Engineer: The target is a DUF397 domain-containing protein from Natrialbaceae.

Target sequence: MSQSRTQRVRGRSPPDREDGWQVTTVPRRTTNDSGAAVCAVTGATVPLEETHYFVTLRKPTPGRHQPPEFDHLVVAEGALGELDEWLEDD

Starting nanobody sequence: EVQLLESGGGEVQPGGSLRLSCAASGFFFDDDIMHWYRQAPGKQREWVSTIQTADNIDYAESVKGRFTISRDNAKNTLYLQMSSLRAEDTAVYYCARYDLFGPGDSVWGQGTLVTVKP

Predicted starting complex, target first:
């Protein structure tokens, strides 16, 4: 499930930021951090110590003298099924 | 605790080759974003290469075609294969883990020195 879903969302763009960002991976994670994040899809609070998806984003830089830019989204475990519809079609 | 340890540096003649290693511990290494940087004496740190997956690899223009970044997730190790080395490649080479929760790279190794003799 997670591998098939990762293949479907890879290269897609999040709607919540400027152009140029693309999804690269959607690892399933639990951290030892007692912090929390906001689920990008639902707006719900996600304790980072609980299972969640850590969606990575990459924005290439022109000129090849600087690394690409990276960012991430947190998606609640129960919201993974909605991620495909939330992302922009490309 | 996150730790990164570079090795494999040394002295080499122009045109020579070296393979650098970065042993990683204290985090889940697989598909984490990893960089190589270098710093020559008296210069600012310079980005060299970035890897996330085999399909997401980037090189600085100055090293493209001469350096190859790779990783072995089973060994928690990042590599930099350097060939066709030039005097301007002389530097301390650092591996770095990109911390997506912070403002940029947050964990660095101690570095390994590469000297290309004139």
């Amino acid at each position: 499930m997670s591998q098939s879903r990762t293949q479907r969302v890879r290269g897609r763009s999040p709607p919540d930021r400027e152009d140029g960002w693309q999804v690269t991976t959607v690892p399933r994670r639990t951290t030892n951090d007692s912090g929390a994040a906001v689920c990008a899809v639902t707006g719900a609070t996600v304790p980072l110590e609980e299972t969640h998806y850590f969606v990575t984003l990459r924005k290439p830089t022109p000129g090849r003298h600087q690394p690409p830019e990276f960012d991430h989204l947190v998606v609640a475990e129960g919201a993974l099924g909605e991620l495909d519809e939330w992302l922009e079609d490309d | 605790e996150v730790q990164l340890l570079e090795s494999g540096g040394g002295e080499v003649q122009p045109g020579g080759s070296l393979r650098l290693s970065c042993a990683a511990s204290g985090f889940f290494f697989d598909d984490d974003i990893m960089h190589w940087y270098r710093q020559a004496p008296g210069k600012q740190r310079e980005w060299v290469s970035t890897i996330q997956t085999a399909d997401n690899i980037d090189y600085a223009e100055s090293v493209k075609g001469r350096f190859t970044i790779s990783r072995d997730n089973a060994k928690n190790t990042l590599y930099l294969q350097m060939s066709s080395l030039r005097a301007e490649d002389t530097a301390v080479y650092y591996c770095a883990r990109y911390d997506l929760f912070g403002p940029g790279d947050s964990v660095w190794g101690q570095g390994t020195l590469v000297t290309v003799k004139p």

All structures and binding outcomes here are computed, not measured.

The first candidate is Q52L/Y98F, written here as Q52->L/Y98->F. Binder Q52 in CDR2 hydrogen-bonds to target T24 and T56, while Y98 in CDR3 rests against target F70. What happens?

Analyst: Computed binding goes down, so the starting design remains the running best. No reliable pose emerges. Leucine cannot make glutamine's side-chain hydrogen bonds, but either change could be responsible.

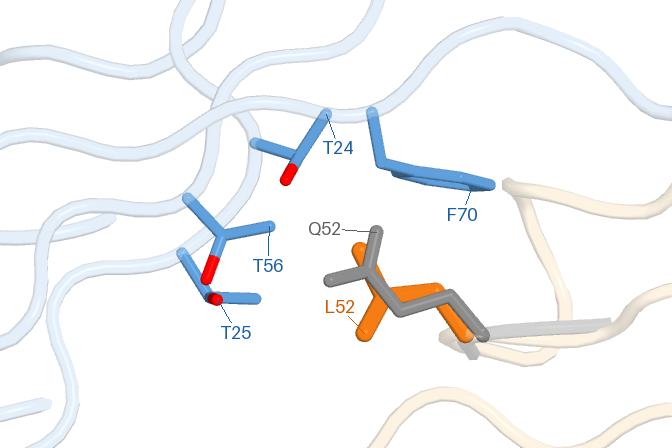
Q52->L is shown near target T24, T25, T56 and F70, with the old side chain gray, the new one orange and target residues blue. Here and below, any dashes link polar atoms that lie close in one sampled model; the text counts only contacts that most of the models share.

Engineer: What about Q52->L/Y59->Q? Y59, also in CDR2, has no lasting contact with the target.

Analyst: This is a poorer predicted binder, again without a dependable pose. Suspicion falls on the shared loss of Q52, though neither pair isolates it.

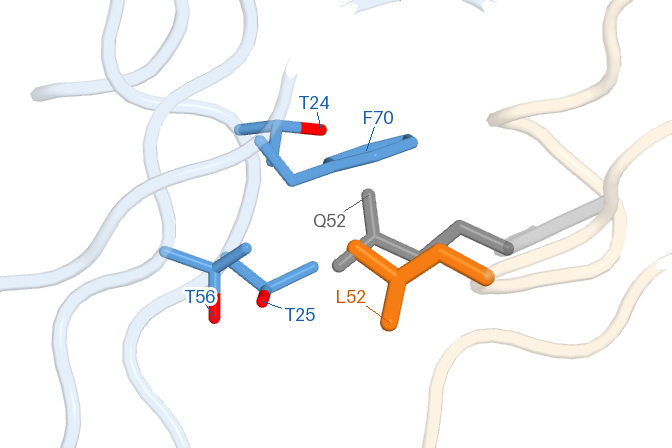
Q52->L is shown with target T24, T25, T56 and F70.

Engineer: And Q52->L/N56->T? Binder N56 in CDR2 lies against target T24.

Analyst: The pair is predicted to be tolerated, with no real gain, and is not kept. Leucine meets target T56, while the new threonine grazes target R10 and R58. Binder D31 gains target P27, and binder L100 loses target F54. This rearrangement may offset the missing hydrogen bonds.

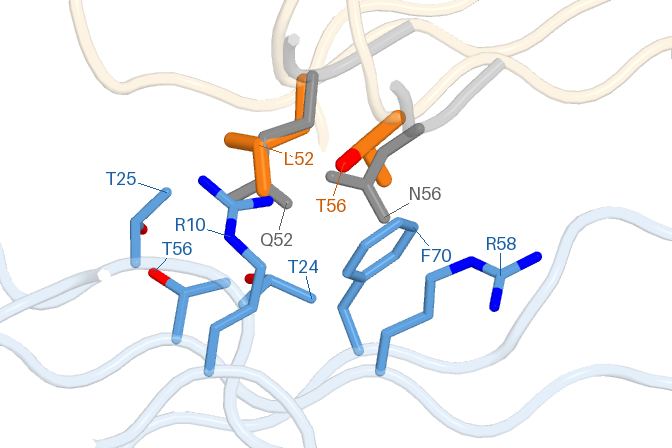
Q52->L/N56->T is shown with target R10, T24, T25, T56, R58 and F70.

Engineer: P103->K replaces a CDR3 proline that makes no consistent target contact. How does it fare?

Analyst: It is predicted to bind far better and becomes the running best. The lysine has no stable partner in this model either, although binder H35 gains contact with target P67. Removing proline may let the loop settle differently, but the contacts do not explain so large a gain.

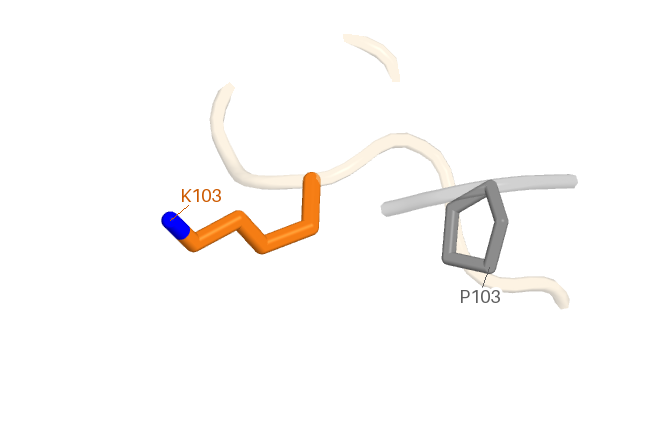
P103->K is shown with the old binder laid onto the new pose and no target residue near enough to draw.

Engineer: On that background, what does D31->E/Q52->L do? D31 in CDR1 touches target T25, and Q52 still bonds to target T24 and T56.

Analyst: It comes out behind in the prediction. E31 reaches target P27 and forms a salt bridge with target R29, while L52 contacts target T56, which binder L100 loses. The new bridge apparently cannot make up for the losses.

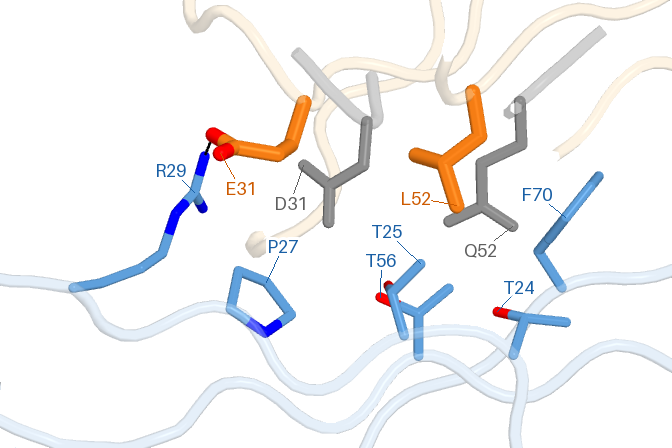
D31->E/Q52->L is shown with target T24, T25, P27, R29, T56 and F70.

Engineer: And Q52->L alone, at those same threonines?

Analyst: Computed binding drops. Leucine leans on target T25, but nonpolar contact seems a poor substitute for hydrogen bonds to these strands.

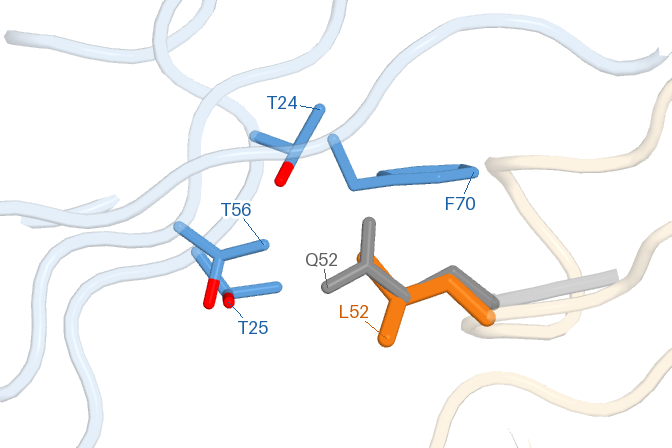
Q52->L appears beside target T24, T25, T56 and F70.

Engineer: What if that glutamine becomes something small, with Q52->A?

Analyst: That is predicted to be very damaging, and no convincing pose forms. Alanine offers neither the amide nor the bulk, so it probably sacrifices both bonding and packing.

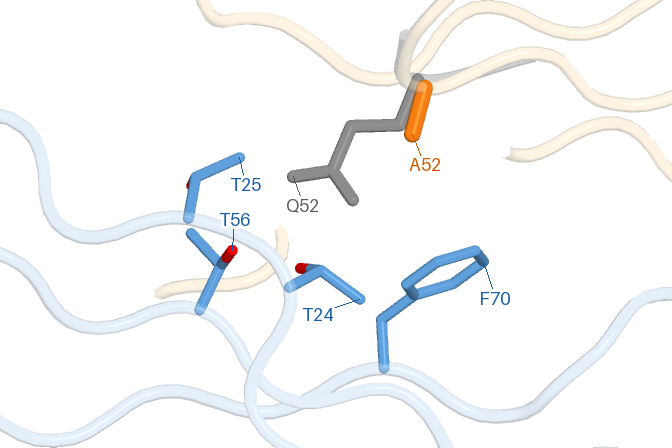
Q52->A is laid onto the earlier pose beside target T24, T25, T56 and F70.

Engineer: F101 in CDR3 now sits against target T31 and F54. How does F101->P compare?

Analyst: It is predicted to bind far worse and cannot be placed reliably. Proline removes a large hydrophobic surface and constrains the backbone, and either effect could matter.

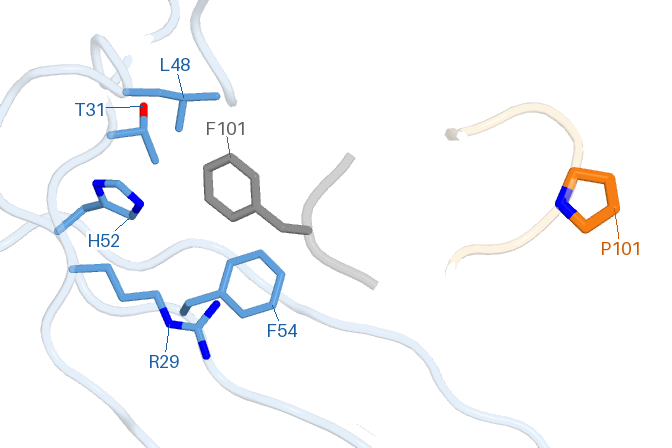
F101->P is laid onto the earlier pose near target R29, T31, L48, H52 and F54.

Engineer: What about D31->E by itself, where the aspartate touches target T25?

Analyst: Computed binding is essentially unchanged, and D31 stays. The longer acid only brushes target T25. This points to Q52->L as the liability in their earlier pairing.

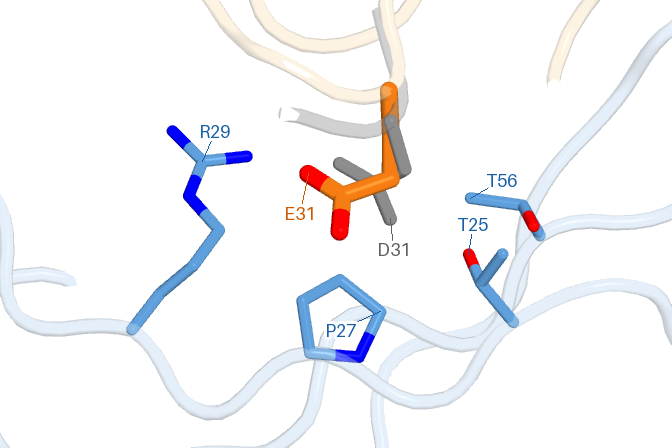
D31->E is shown with target T25, P27, R29 and T56.

Engineer: D55->G/D58->Y changes CDR2. D55 forms a salt bridge with target R10, while D58 forms one with target R58 and touches target P68. What follows?

Analyst: The candidate falls far behind in the prediction, with no trustworthy pose. Removing acids that face arginines is a plausible cause, though their separate contributions are unknown.

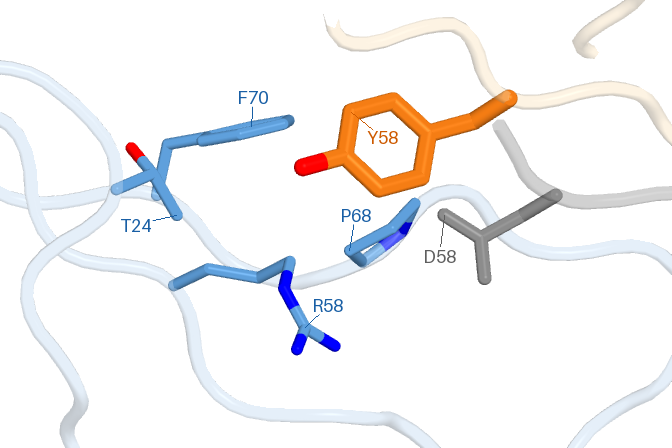
D58->Y is shown with target T24, R58, P68 and F70.

Engineer: Q52->T puts a different polar residue opposite target T24 and T56. How does that go?

Analyst: Computed binding falls steeply, and the placement is uncertain. Polarity alone seems insufficient, since threonine probably lacks the reach to bond as glutamine does.

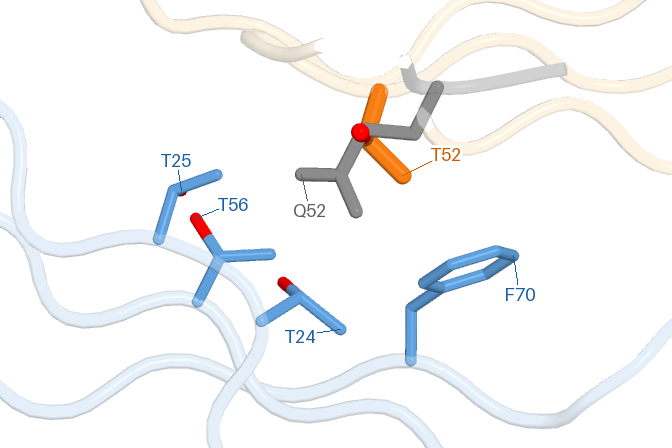
Q52->T is shown with target T24, T25, T56 and F70.

Engineer: Binder F29 in CDR1 lies against target R29. What does F29->R do?

Analyst: It gives a better predicted binder and becomes the running best. The two arginines pack together despite their like charges, and binder Q52 gains a hydrogen bond to target T25. Arginines can stack their flat ends, which might help, but the reason is uncertain.

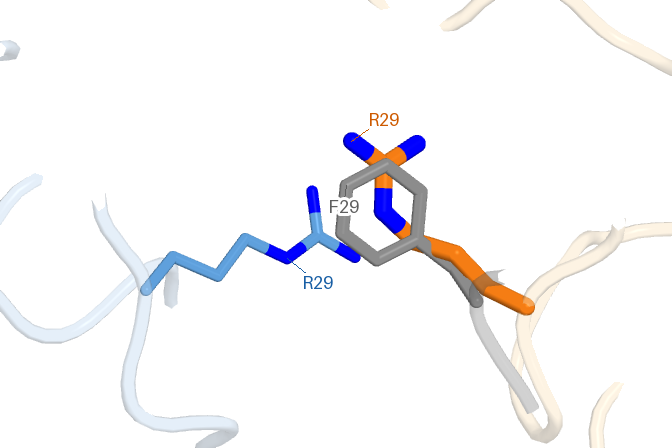
Binder F29->R is shown beside target R29.

Engineer: And F28->T/F101->M on top of that? F28 in CDR1 has no regular target partner, while F101 now contacts target F54 and H72.

Analyst: Computed binding goes up, and both changes join the running best. Methionine keeps those partners, T28 stays out of contact, and binder W47 loses target P68. Flexible methionine may fit the rings more comfortably, but neither change can take sole credit.

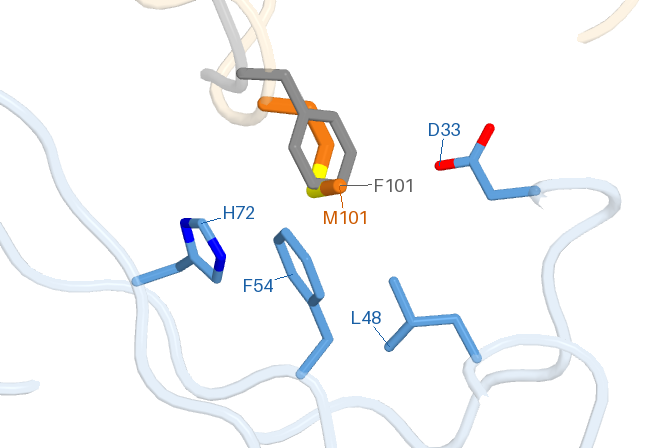
F101->M is shown with target D33, L48, F54 and H72.

Engineer: I33 in CDR1 rests on target F70. What about I33->R?

Analyst: It is a far poorer predicted binder, with no settled pose. A long, charged side chain probably disrupts the hydrophobic packing around that ring.

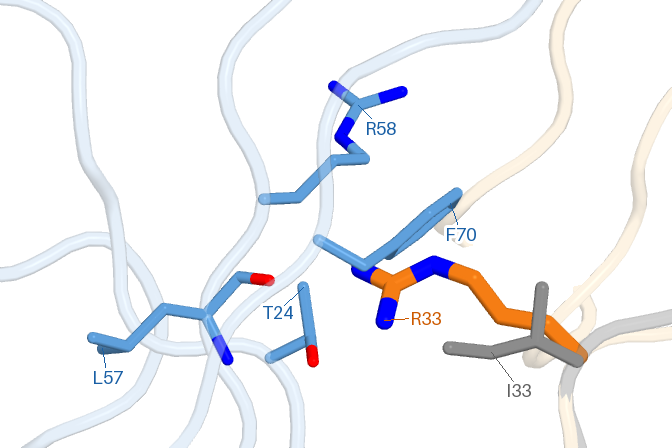
I33->R is laid onto the earlier pose near target T24, L57, R58 and F70.

Engineer: Binder Y98 also meets target F70. How does Y98->F do alone?

Analyst: It is predicted to bind much worse. The ring still touches F70, but the pose shifts, separating binder W47 from target R64 and binder T50 from target P68. The hydroxyl may help orient the binder, although no contact shows how.

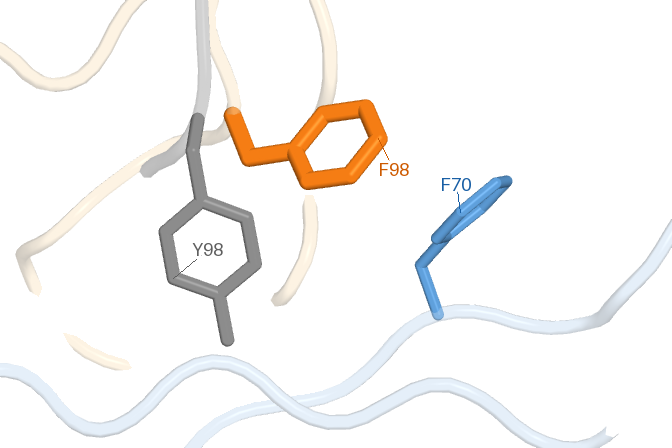
Y98->F is shown beside target F70, with the old binder laid onto the new pose.

Engineer: What does Q52->L do in this running best, where the glutamine bonds to target T24 and T56?

Analyst: It comes out far behind in the prediction. Leucine touches target T24 and T25, but binder D31 loses its hydrogen bond and packing with T25, and binder H35 loses target P67. Glutamine may therefore also hold other contacts in place.

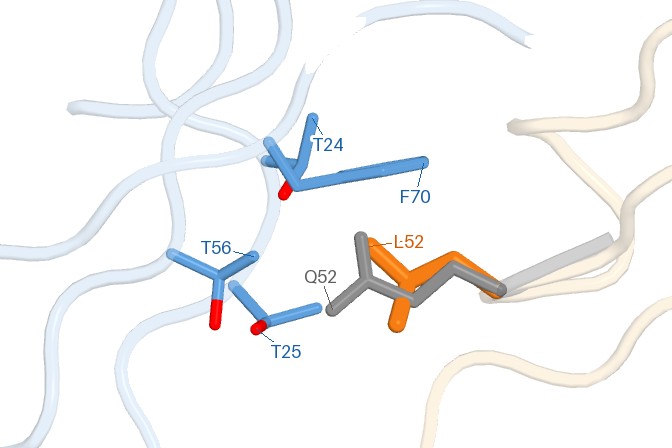
Q52->L is drawn among target T24, T25, T56 and F70.

Engineer: And R29->L/M101->F? Binder R29 lies against target R29, and M101 against target F54 and H72.

Analyst: Computed binding goes down sharply. L29 finds no steady partner, while F101 touches target R29 and F54. Binder D31 loses its hydrogen bond to target T25, and binder H35 and W47 lose target P67 and R64, respectively. The disturbance seems to spread across the interface and cannot be assigned to one change.

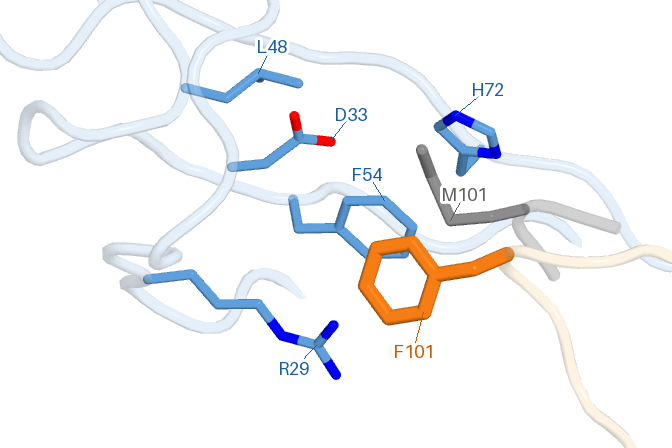
M101->F is shown with target R29, D33, L48, F54 and H72.

Engineer: Which design is best overall?

Analyst: The one carrying F28->T/F29->R/F101->M/P103->K. It is predicted to bind far better than the start, with a confidently modelled interface in which binder K103 forms a salt bridge with target D71.

Its sequence: EVQLLESGGGEVQPGGSLRLSCAASGFTRDDDIMHWYRQAPGKQREWVSTIQTADNIDYAESVKGRFTISRDNAKNTLYLQMSSLRAEDTAVYYCARYDLMGKGDSVWGQGTLVTVKP

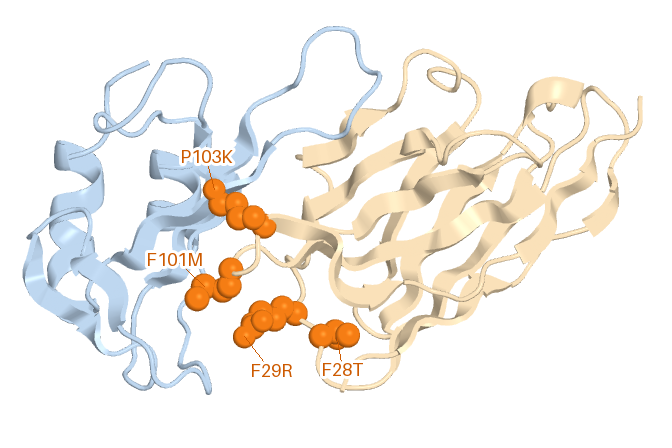
The whole final complex shows the target in pale blue, the binder in pale orange and side chains differing from the start as orange spheres.

Engineer: What does this target want from a binder?

Analyst: The predictions favor hydrophobic packing on the target's strands: binder I33 and Y98 on target F70, L100 across target F54 and F70, and M101 against target F54 and H72. Beside these, they favor glutamine at binder position 52, long and polar enough to bond with target T24 and T56. Framework W47 lies along the target loop from R64 to P67, and binder D58 pairs with target R58. Arginine at binder position 29 and lysine at 103 are also favored, while position 31 accepts either acid.

They argue against shortening Q52 or making it nonpolar, putting arginine at 33 or proline at 101, removing the Y98 hydroxyl, and replacing D55 and D58 together or binder R29 and M101 together.